# Substitutions in a minibinder against a trichome birefringence-like protein

The target is a trichome birefringence-like C-terminal domain-containing protein from Mesangiospermae.

Target sequence: MRPNGVKLFRTQSPRHFEGGDWNEGGSCQRDKPLSAEEVEELFSLDNNGTNVEARLVNQHLVRALENSTFKVLNITGMSEFRADAHPSTTGGKKHDDCMHWCLPGPTDTWNDLLAANLLATES

Starting binder: GFRIILAPEPGYDVRRRRFRPTITLFDRNGRVRRTQRLDLRDMTIEETRRELEEAARRLERAQ

Computed backbone of the complex, before any changes:
């Protein structure tokens, strides 16, 4: 590895399915960000719901990269609140897409964080 | 300075404990130079770390 290489782990993008998975009639119709309590209802590892995968993936990969040269770019926590930022029928779309994000939206924030991290590292 | 970003892909199957991250090498201008998809299934933490480190080293050696 080159001494000045930068390695980042961008954490898992959450999904916001409610009432089932995408092939089971699940939806993402929220028009406001979730409260902290609502986030835990959807994402807690104590649940066996459709959305817990983000935290499970992060738990495994963060543990694997502990004490490595990878730095973590944590976009998951902030994004878990944004159930309102998916393309949805409430916004005029044909179908809800609870895995992808509206533009502008959370991914612009992720890109800003990435850029700031890279500039700080390169300086 | 090369930059490597590891990012999980959508479609992770929690019940099968399958982890499918993509590891991507970027140039100084932010353009993709090389990418590799990994398929990590039933791996321990140590096996996952080793695989990720090896993948990163392979990408760093690429010109």
């Amino acid at each position: 590895m080159r001494p000045n290489g930068v390695k980042l782990f961008r954490t898992q993008s959450p999904r916001h399915f409610e009432g089932g998975d995408w092939n089971e009639g699940g939806s993402c119709q929220r028009d406001k960000p979730l409260s902290a309590e609502e986030v835990e209802e959807l994402f807690s590892l104590d649940n066996n719901g459709t959305n817990v995968e983000a935290r499970l993936v992060n738990q495994h990969l963060v543990r694997a990269l502990e004490n490595s040269t990878f730095k973590v770019l944590n976009i998951t926590g902030m994004s878990e609140f944004r159930a309102d930022a998916h393309p949805s029928t409430t916004g005029g779309k044909k179908h809800d897409d609870c895995m992808h994000w509206c533009l502008p939206g959370p991914t612009d924030t992720w890109n800003d964080l990435l850029a700031a991290n890279l500039l700080a590292t390169e300086s | 300075g090369f930059r490597i970003i590891l990012a999980p892909e959508p479609g992770y199957d929690v019940r099968r404990r399958r982890f499918r991250p993509t590891i991507t090498l970027f140039d100084r201008n932010g353009r993709v130079r090389r990418t590799q998809r990994l398929d990590l299934r039933d791996m321990t933490i140590e096996e996952t770390r080793r695989e990720l480190e090896e993948a990163a080293r392979r990408l760093e050696r690429a010109q």

All structures and binding effects described here are computed predictions, not experimental measurements.

## The first strand and the N-terminal loop

Trial 1 makes the substitutions R3W/L6E in the binder's first strand and ranks worse than the starting design, which remains the reference. Binder L6 hydrogen-bonds to the backbone of target L8 and R10 and lies against target F9. E6 trades these contacts for a salt bridge to R10. The binder moves, and W3 leaves target L118 to take over the backbone bonds of binder I4. This slip in strand pairing may explain the result, though neither substitution is isolated.

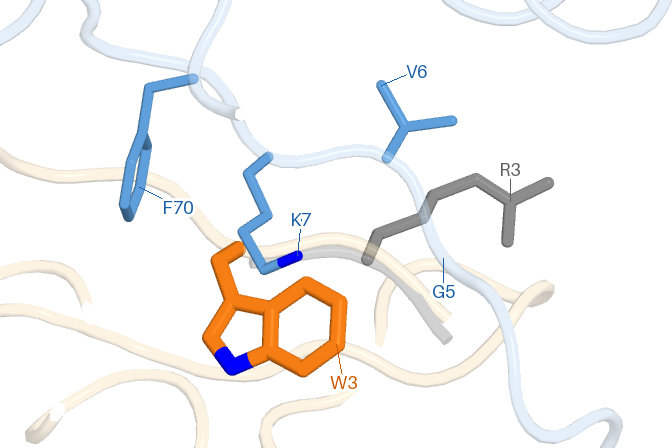
R3W near target G5, V6, K7 and F70, with the old binder laid onto the new pose, the old side chain gray, the new one orange and target residues blue. Dashes in these pictures mark polar contacts in a single prediction; the description keeps to bonds found in a majority of the models.

Trial 2, F2Y in the N-terminal loop, is expected to enhance affinity. Y2 keeps the backbone bond to target V6, adds another to target N4 and rests against N4 and G5. Tyrosine preserves the aromatic ring while adding a hydroxyl, which plausibly suits this polar stretch of target loop. The F2Y design becomes the reference.

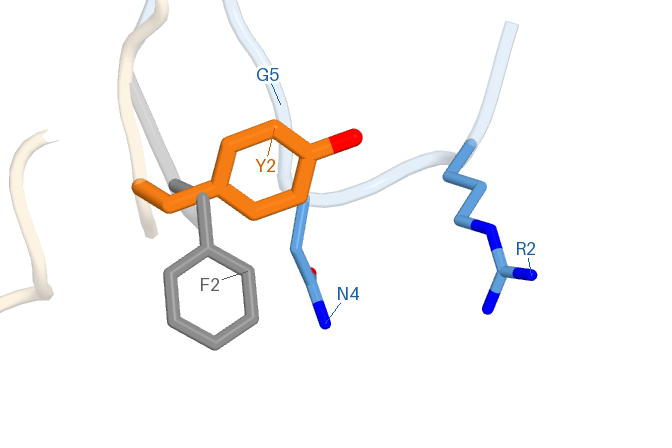
F2Y beside target R2, N4 and G5.

Trial 3, I4N/I5V in the first strand, is predicted to destabilize the complex greatly. Binder I4 pairs with the backbone of target V6 and L8 and contacts target K7 and F70, whereas asparagine only grazes V6. V5 still reaches target L114, but the binder is displaced and its Y2 loses target N4 and G5. Replacing a hydrophobic anchor with a polar amide is a likely cause, although I5V may contribute.

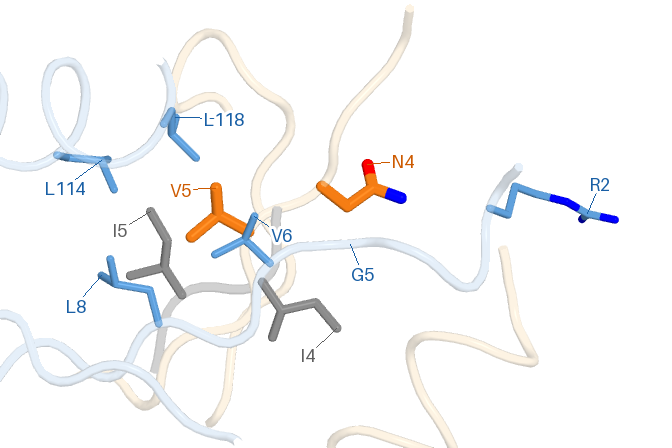
I4N/I5V with target V6, L8, L114 and L118, the old binder overlaid on the new pose.

## The helix and the strand beside it

Trial 4 places T48I in the binder's helix, and the predicted effect is neutral. Isoleucine retains contact with target A64 but lacks the hydroxyl for threonine's hydrogen bond to target H60. Elsewhere, binder P10 gains a backbone hydrogen bond to target R15, while binder D13 approaches the like-charged target E53. Gains and losses may cancel, and T48 stays.

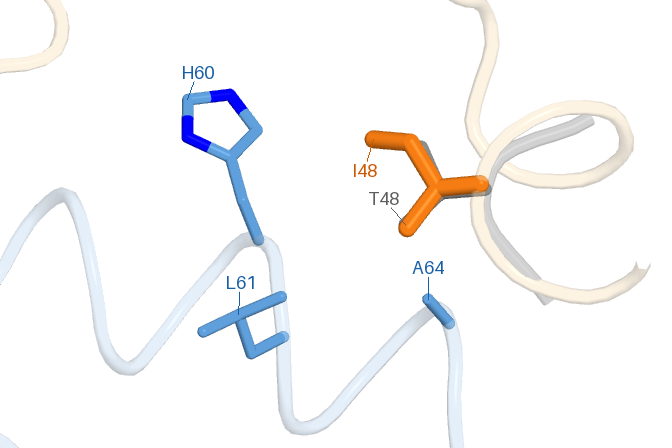
T48I next to target H60, L61 and A64.

Trial 5, I4V in the first strand, is expected to reduce affinity. Valine preserves the backbone pairing and the contact with target K7 but, being a carbon smaller, no longer reaches target F70. Binder Y2, P8 and Y12 also lose contacts. This single substitution suggests that position 4 contributes through side-chain reach as well as through its backbone.

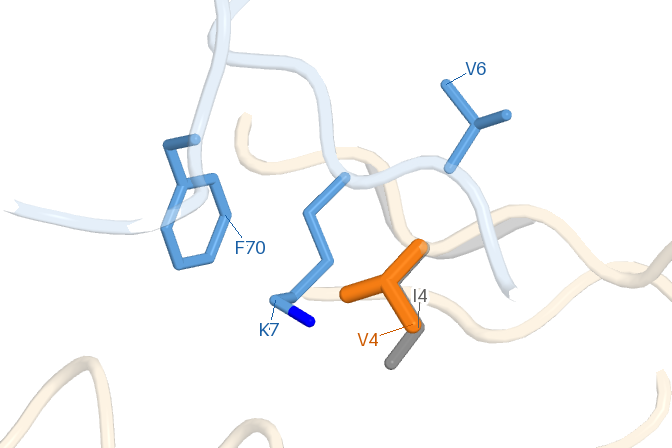
I4V among target V6, K7 and F70.

Trial 6 combines strand and helix substitutions, R3H/I45L, and is predicted to boost binding. H3 keeps arginine's contact with target L118 and adds target V6, while L45 meets the same target residues as isoleucine: H60, R63 and A64. Binder I5 gains target L8, and binder L6 and I23 gain target F70, although Y2 loses target N4. Closer hydrophobic packing may be responsible, but the credit cannot be divided. Both substitutions enter the reference.

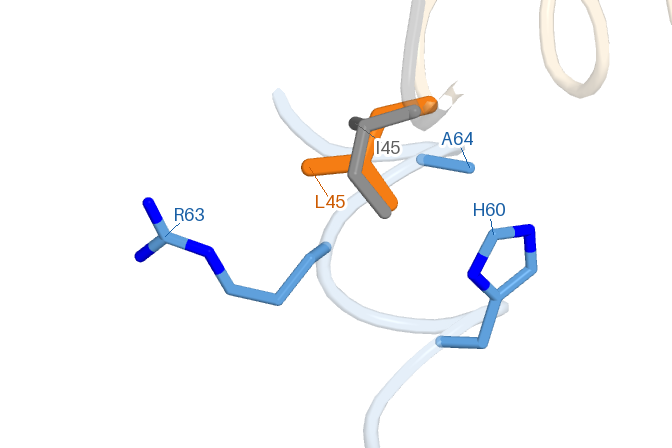
I45L against target H60, R63 and A64.

For trial 7, L45D/R49T/E53Q along the helix, the predicted effect is strongly negative. D45 loses leucine's contact with target H60, and binder T48 loses its hydrogen bond to that histidine. T49 bonds to the backbone of target A64, where arginine had lain along A64 and S68, and position 53 stays marginal. Binder L6 and I23 also part from target F70. A short, charged aspartate probably covers the target helix poorly, though it is not tested alone.

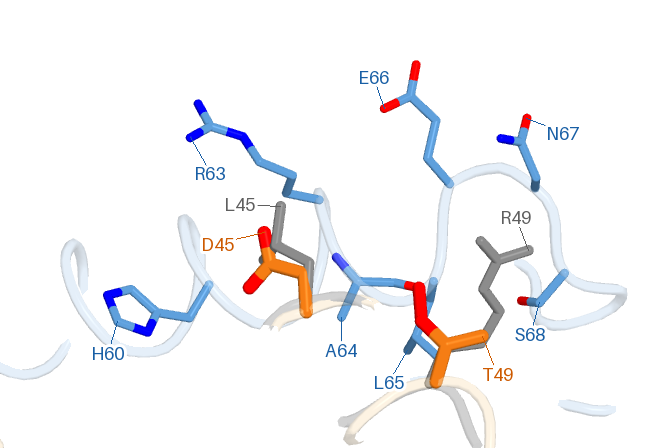
L45D/R49T alongside target H60 and R63 through S68.

Trial 8, I5V/L6P/A7G in the first strand, ranks far worse. V5 loses target L8 and L114, and P6 loses both the backbone pairing and the contacts with target F9 and F70. The binder repositions, leaving all three new residues only brushing the target around R10. Proline has no backbone NH to donate and glycine favors flexibility, so together they plausibly undo the paired strand.

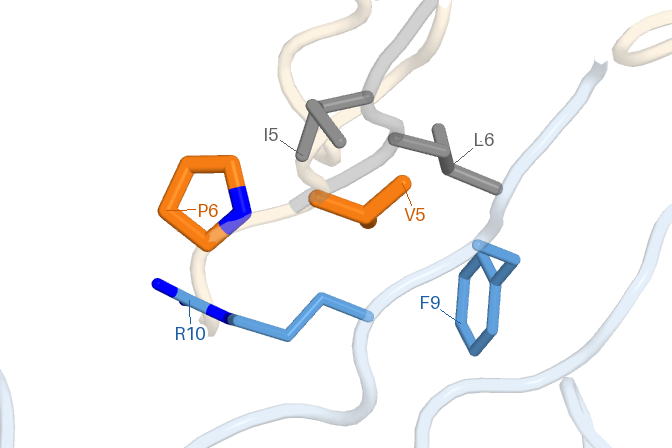
I5V/L6P near target F9 and R10, with the old binder superposed on the new pose.

Trial 9 spreads A7V/P21A/L52I over the first strand, second strand and helix, and is predicted to stabilize the complex. V7 settles against target R10, which alanine hardly reached, and I52 adds target F70 to leucine's contact with target L65. Position 21 stays off the interface. Binder I4 regains F70 as L6 loses it, and binder E9 gains a backbone hydrogen bond to target Q12. Valine's preference for strands, removal of a strand proline and fuller packing around F70 could each help. All three substitutions are carried forward.

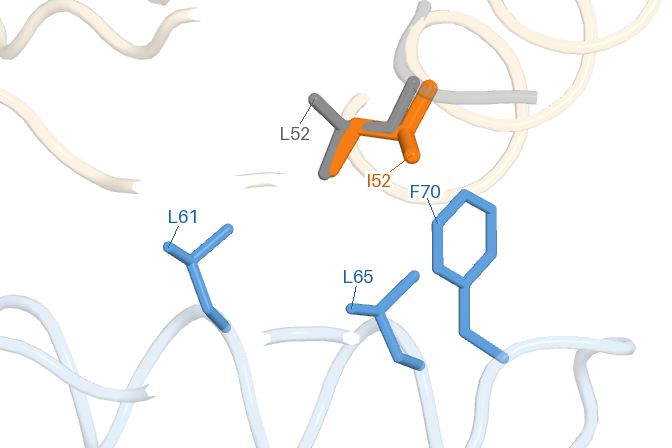
L52I with target L61, L65 and F70.

## The helix ends and the supporting strands

Trial 10, R61E near the helix's C-terminus, leaves predicted affinity essentially unchanged. Neither side chain engages the target consistently, which probably explains why reversing the charge matters so little. The reference keeps R61.

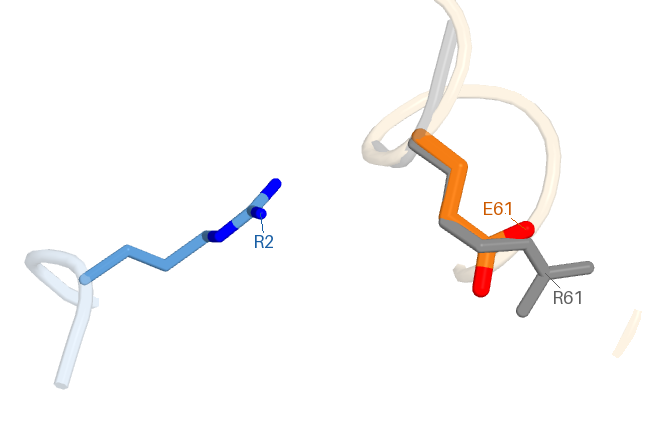
R61E shown with target R2.

Trial 11, I23L/L40Y/E53K in the second strand, third strand and helix, ranks level with the reference and is not adopted. L23 preserves isoleucine's hydrophobic contact with target F70. Y40 and K53 give up only glancing contacts, with target L61 and S68 respectively. A new hydrogen bond from binder Y12 to target H60 may help offset the packing that binder I4 loses.

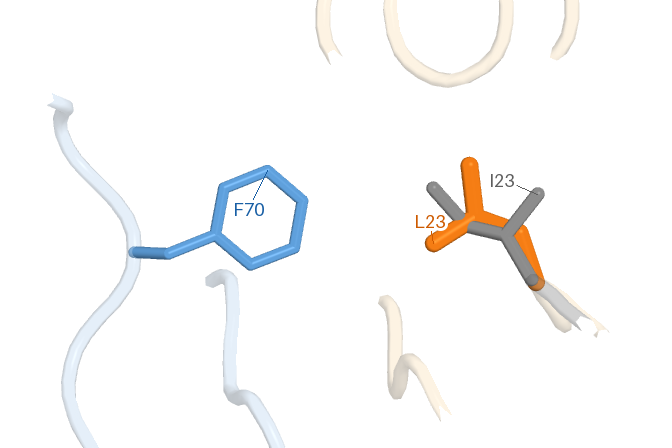
I23L beside target F70.

Trial 12, I5W/L45V/E53S in the first strand and helix, is predicted to diminish binding. W5 keeps target L114 and extends to target R10 and L73, but the shorter V45 falls away from target H60. S53 loses a faint contact with target S68, and binder I23 separates from target F70. The loss of H60 echoes trial 7 and may matter here too, although the bulky tryptophan could also carry a cost.

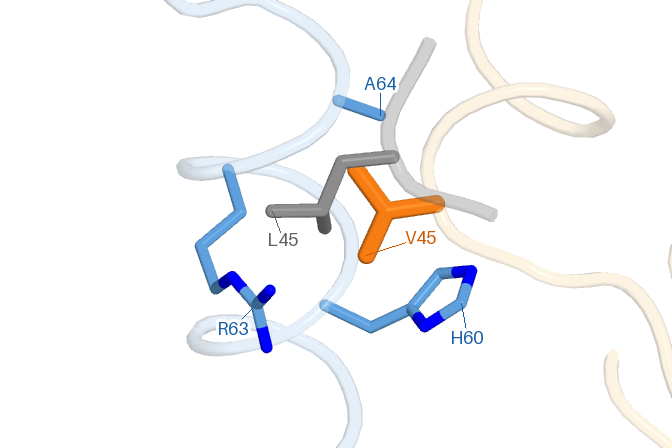
L45V facing target H60, R63 and A64.

## The paired strand and the interface rim

Trial 13 introduces L6Y/Y12R into the first strand and the following loop, with a negative predicted effect. Y6 leans on target R10 but loses leucine's backbone pairing and its contact with target F9. Binder R12 forms a salt bridge to target D21, abandoning tyrosine's place against target E53, L56 and V57. The binder shifts so that H3 replaces Y2 in bonding to target V6. The new charge pair apparently cannot make up for the lost packing and pairing.

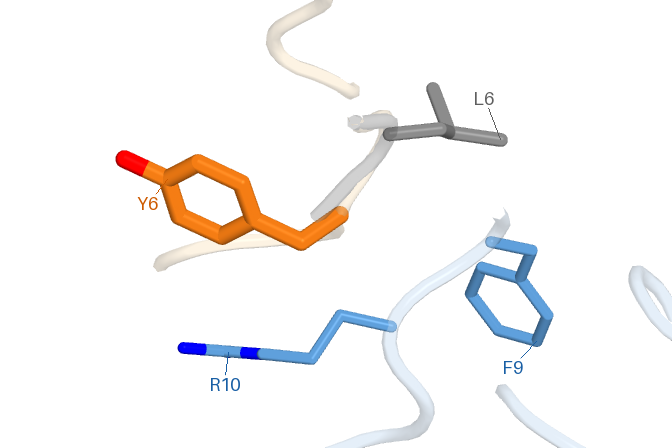
L6Y by target F9 and R10, with the old binder aligned to the new pose.

Trial 14, I4W/P8N in the first strand, is expected to reduce affinity. W4 contacts target V6, L114 and L118 instead of K7 and F70, and binder I5 now bonds to the backbone of V6. N8 meets only target R10, whereas proline nestled among target F9, T11, Q12, V57 and L61. Tryptophan may be too large for isoleucine's site and asparagine too polar for proline's, but their effects are not separated.

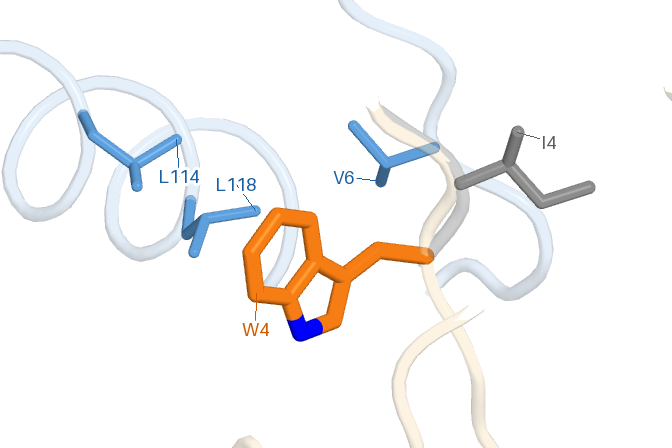
I4W with target V6, L114 and L118, the old binder laid over the new pose.

Trial 15, E9D/L40D/M43I in the loops and third strand, makes no clear difference to predicted binding. D9 keeps the hydrogen bond to target Q12, as is reasonable for a backbone interaction. Binder positions 40 and 43 lose only slight contacts with target L61 and H60, while binder V14 picks up packing along the target helix as Y12 sheds some. The reference is unchanged.

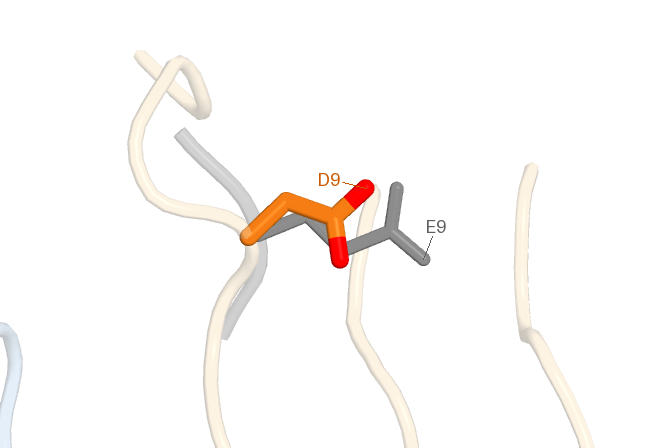
E9D, with no target residue near enough to be drawn.

Trial 16, L45Q in the helix, ranks about equal to the reference, which retains leucine. Glutamine maintains the contacts with target H60, R63 and A64 and adds a hydrogen bond to H60. Set beside the aspartate and valine variants, this suggests that reaching H60 matters more at position 45 than being strictly hydrophobic.

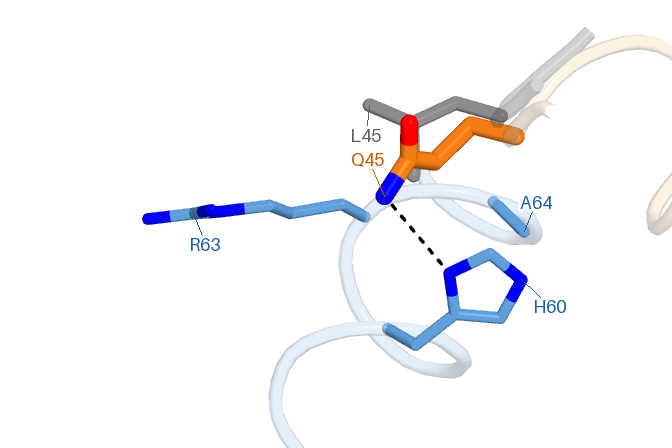
L45Q near target H60, R63 and A64.

In trial 17, Y2H in the N-terminal loop has a neutral predicted effect and is not retained. Histidine still lies against target G5 and pairs with the backbone of target V6, but lacks the hydrogen bond that tyrosine makes to the G5 backbone in the current reference. That bond appears dispensable when another polar ring fills the position.

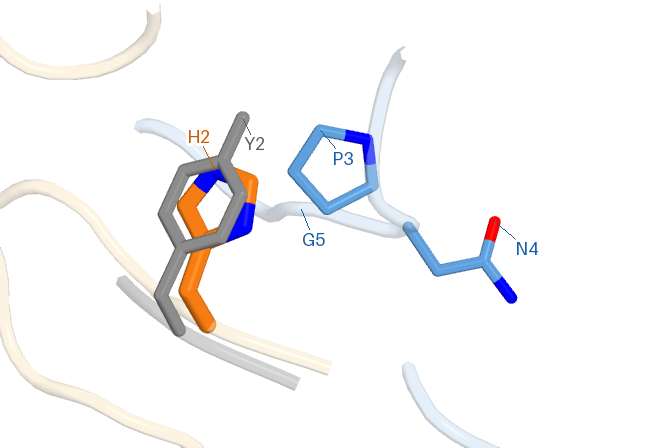
Y2H beside target P3, N4 and G5.

Trial 18, E53H/E60V in the helix, is expected to leave affinity about where it is. H53 reaches target F70, which glutamate did not, while V60 forfeits a salt bridge to target K7. Binder R49 gains hydrogen bonds to the backbone of target E66 and N67, but binder I23 and A56 lose F70. These exchanges seem to balance, and neither substitution is kept.

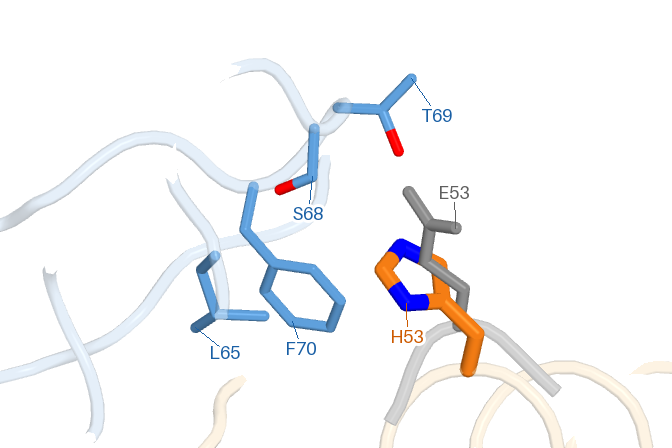
E53H with target L65, S68, T69 and F70.

Trial 19, L6E/E9H in the first strand and the adjoining loop, is predicted to diminish binding sharply. H9 replaces a backbone bond to target Q12 with contacts to target Q12, S13, R15 and M99. As in trial 1, E6 forms a salt bridge to target R10 while losing the backbone pairing and target F9, and the binder slips out of register. The recurrence implicates L6E, although both trials include a second substitution.

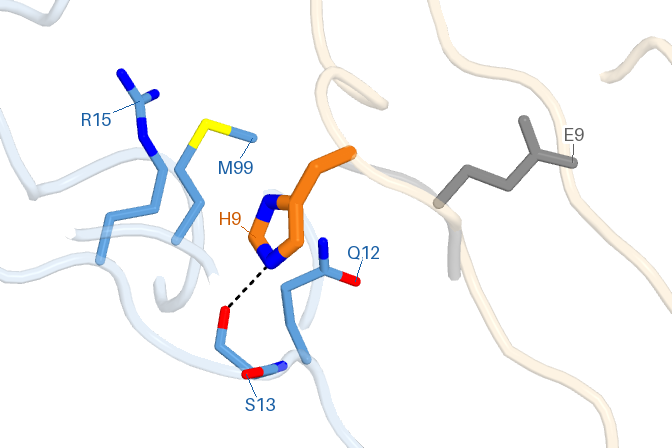
E9H among target Q12, S13, R15 and M99, with the old binder overlaid on the new pose.

## The interface as a whole

The best design is that of trial 9, which carries F2Y/R3H/A7V/P21A/I45L/L52I. It ranks far better than the start, and its interface is predicted with confidence.

Final binder: GYHIILVPEPGYDVRRRRFRATITLFDRNGRVRRTQRLDLRDMTLEETRREIEEAARRLERAQ

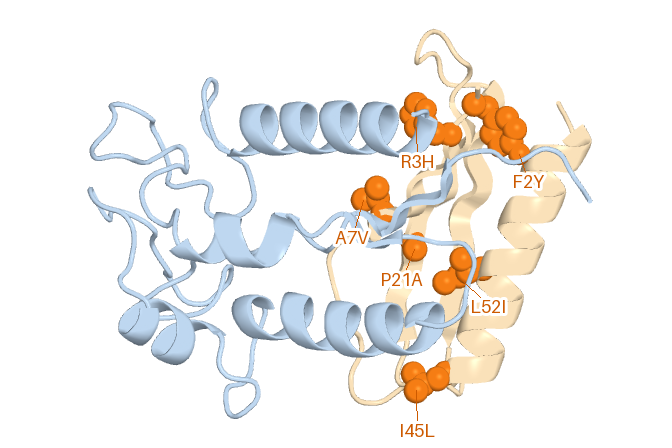
The final complex, with the target pale blue, the binder pale orange and side chains that differ from the start as orange spheres.

The predictions favor a binder that pairs with target V6, L8 and R10 through the backbone of its positions 2, 4 and 6. Position 2 suits a polar aromatic ring, either tyrosine or histidine. Position 4 prefers isoleucine, long enough to reach target F70, and position 6 fares best as leucine against target F9. Binder H3, I5 and V7 add packing along the strand, while P8 and Y12 connect it to the target helix around V57, though these positions are only varied in combination.

On the binder's helix, the favored residue at position 45 is leucine or glutamine, spanning target H60, R63 and A64. Position 48 accepts threonine or isoleucine, and the nonpolar I52 and A56 join I23 of the second strand around target F70. Binder positions 40, 43, 53 and 61 appear tolerant.

The predictions disfavor designs that disturb the strand pairing, including those with glutamate, proline or tyrosine at position 6 and asparagine or tryptophan at position 4. They also count against shortening position 4 and against designs whose residue 45 no longer reaches target H60. New salt bridges bring no net predicted gain when the strand loses its register.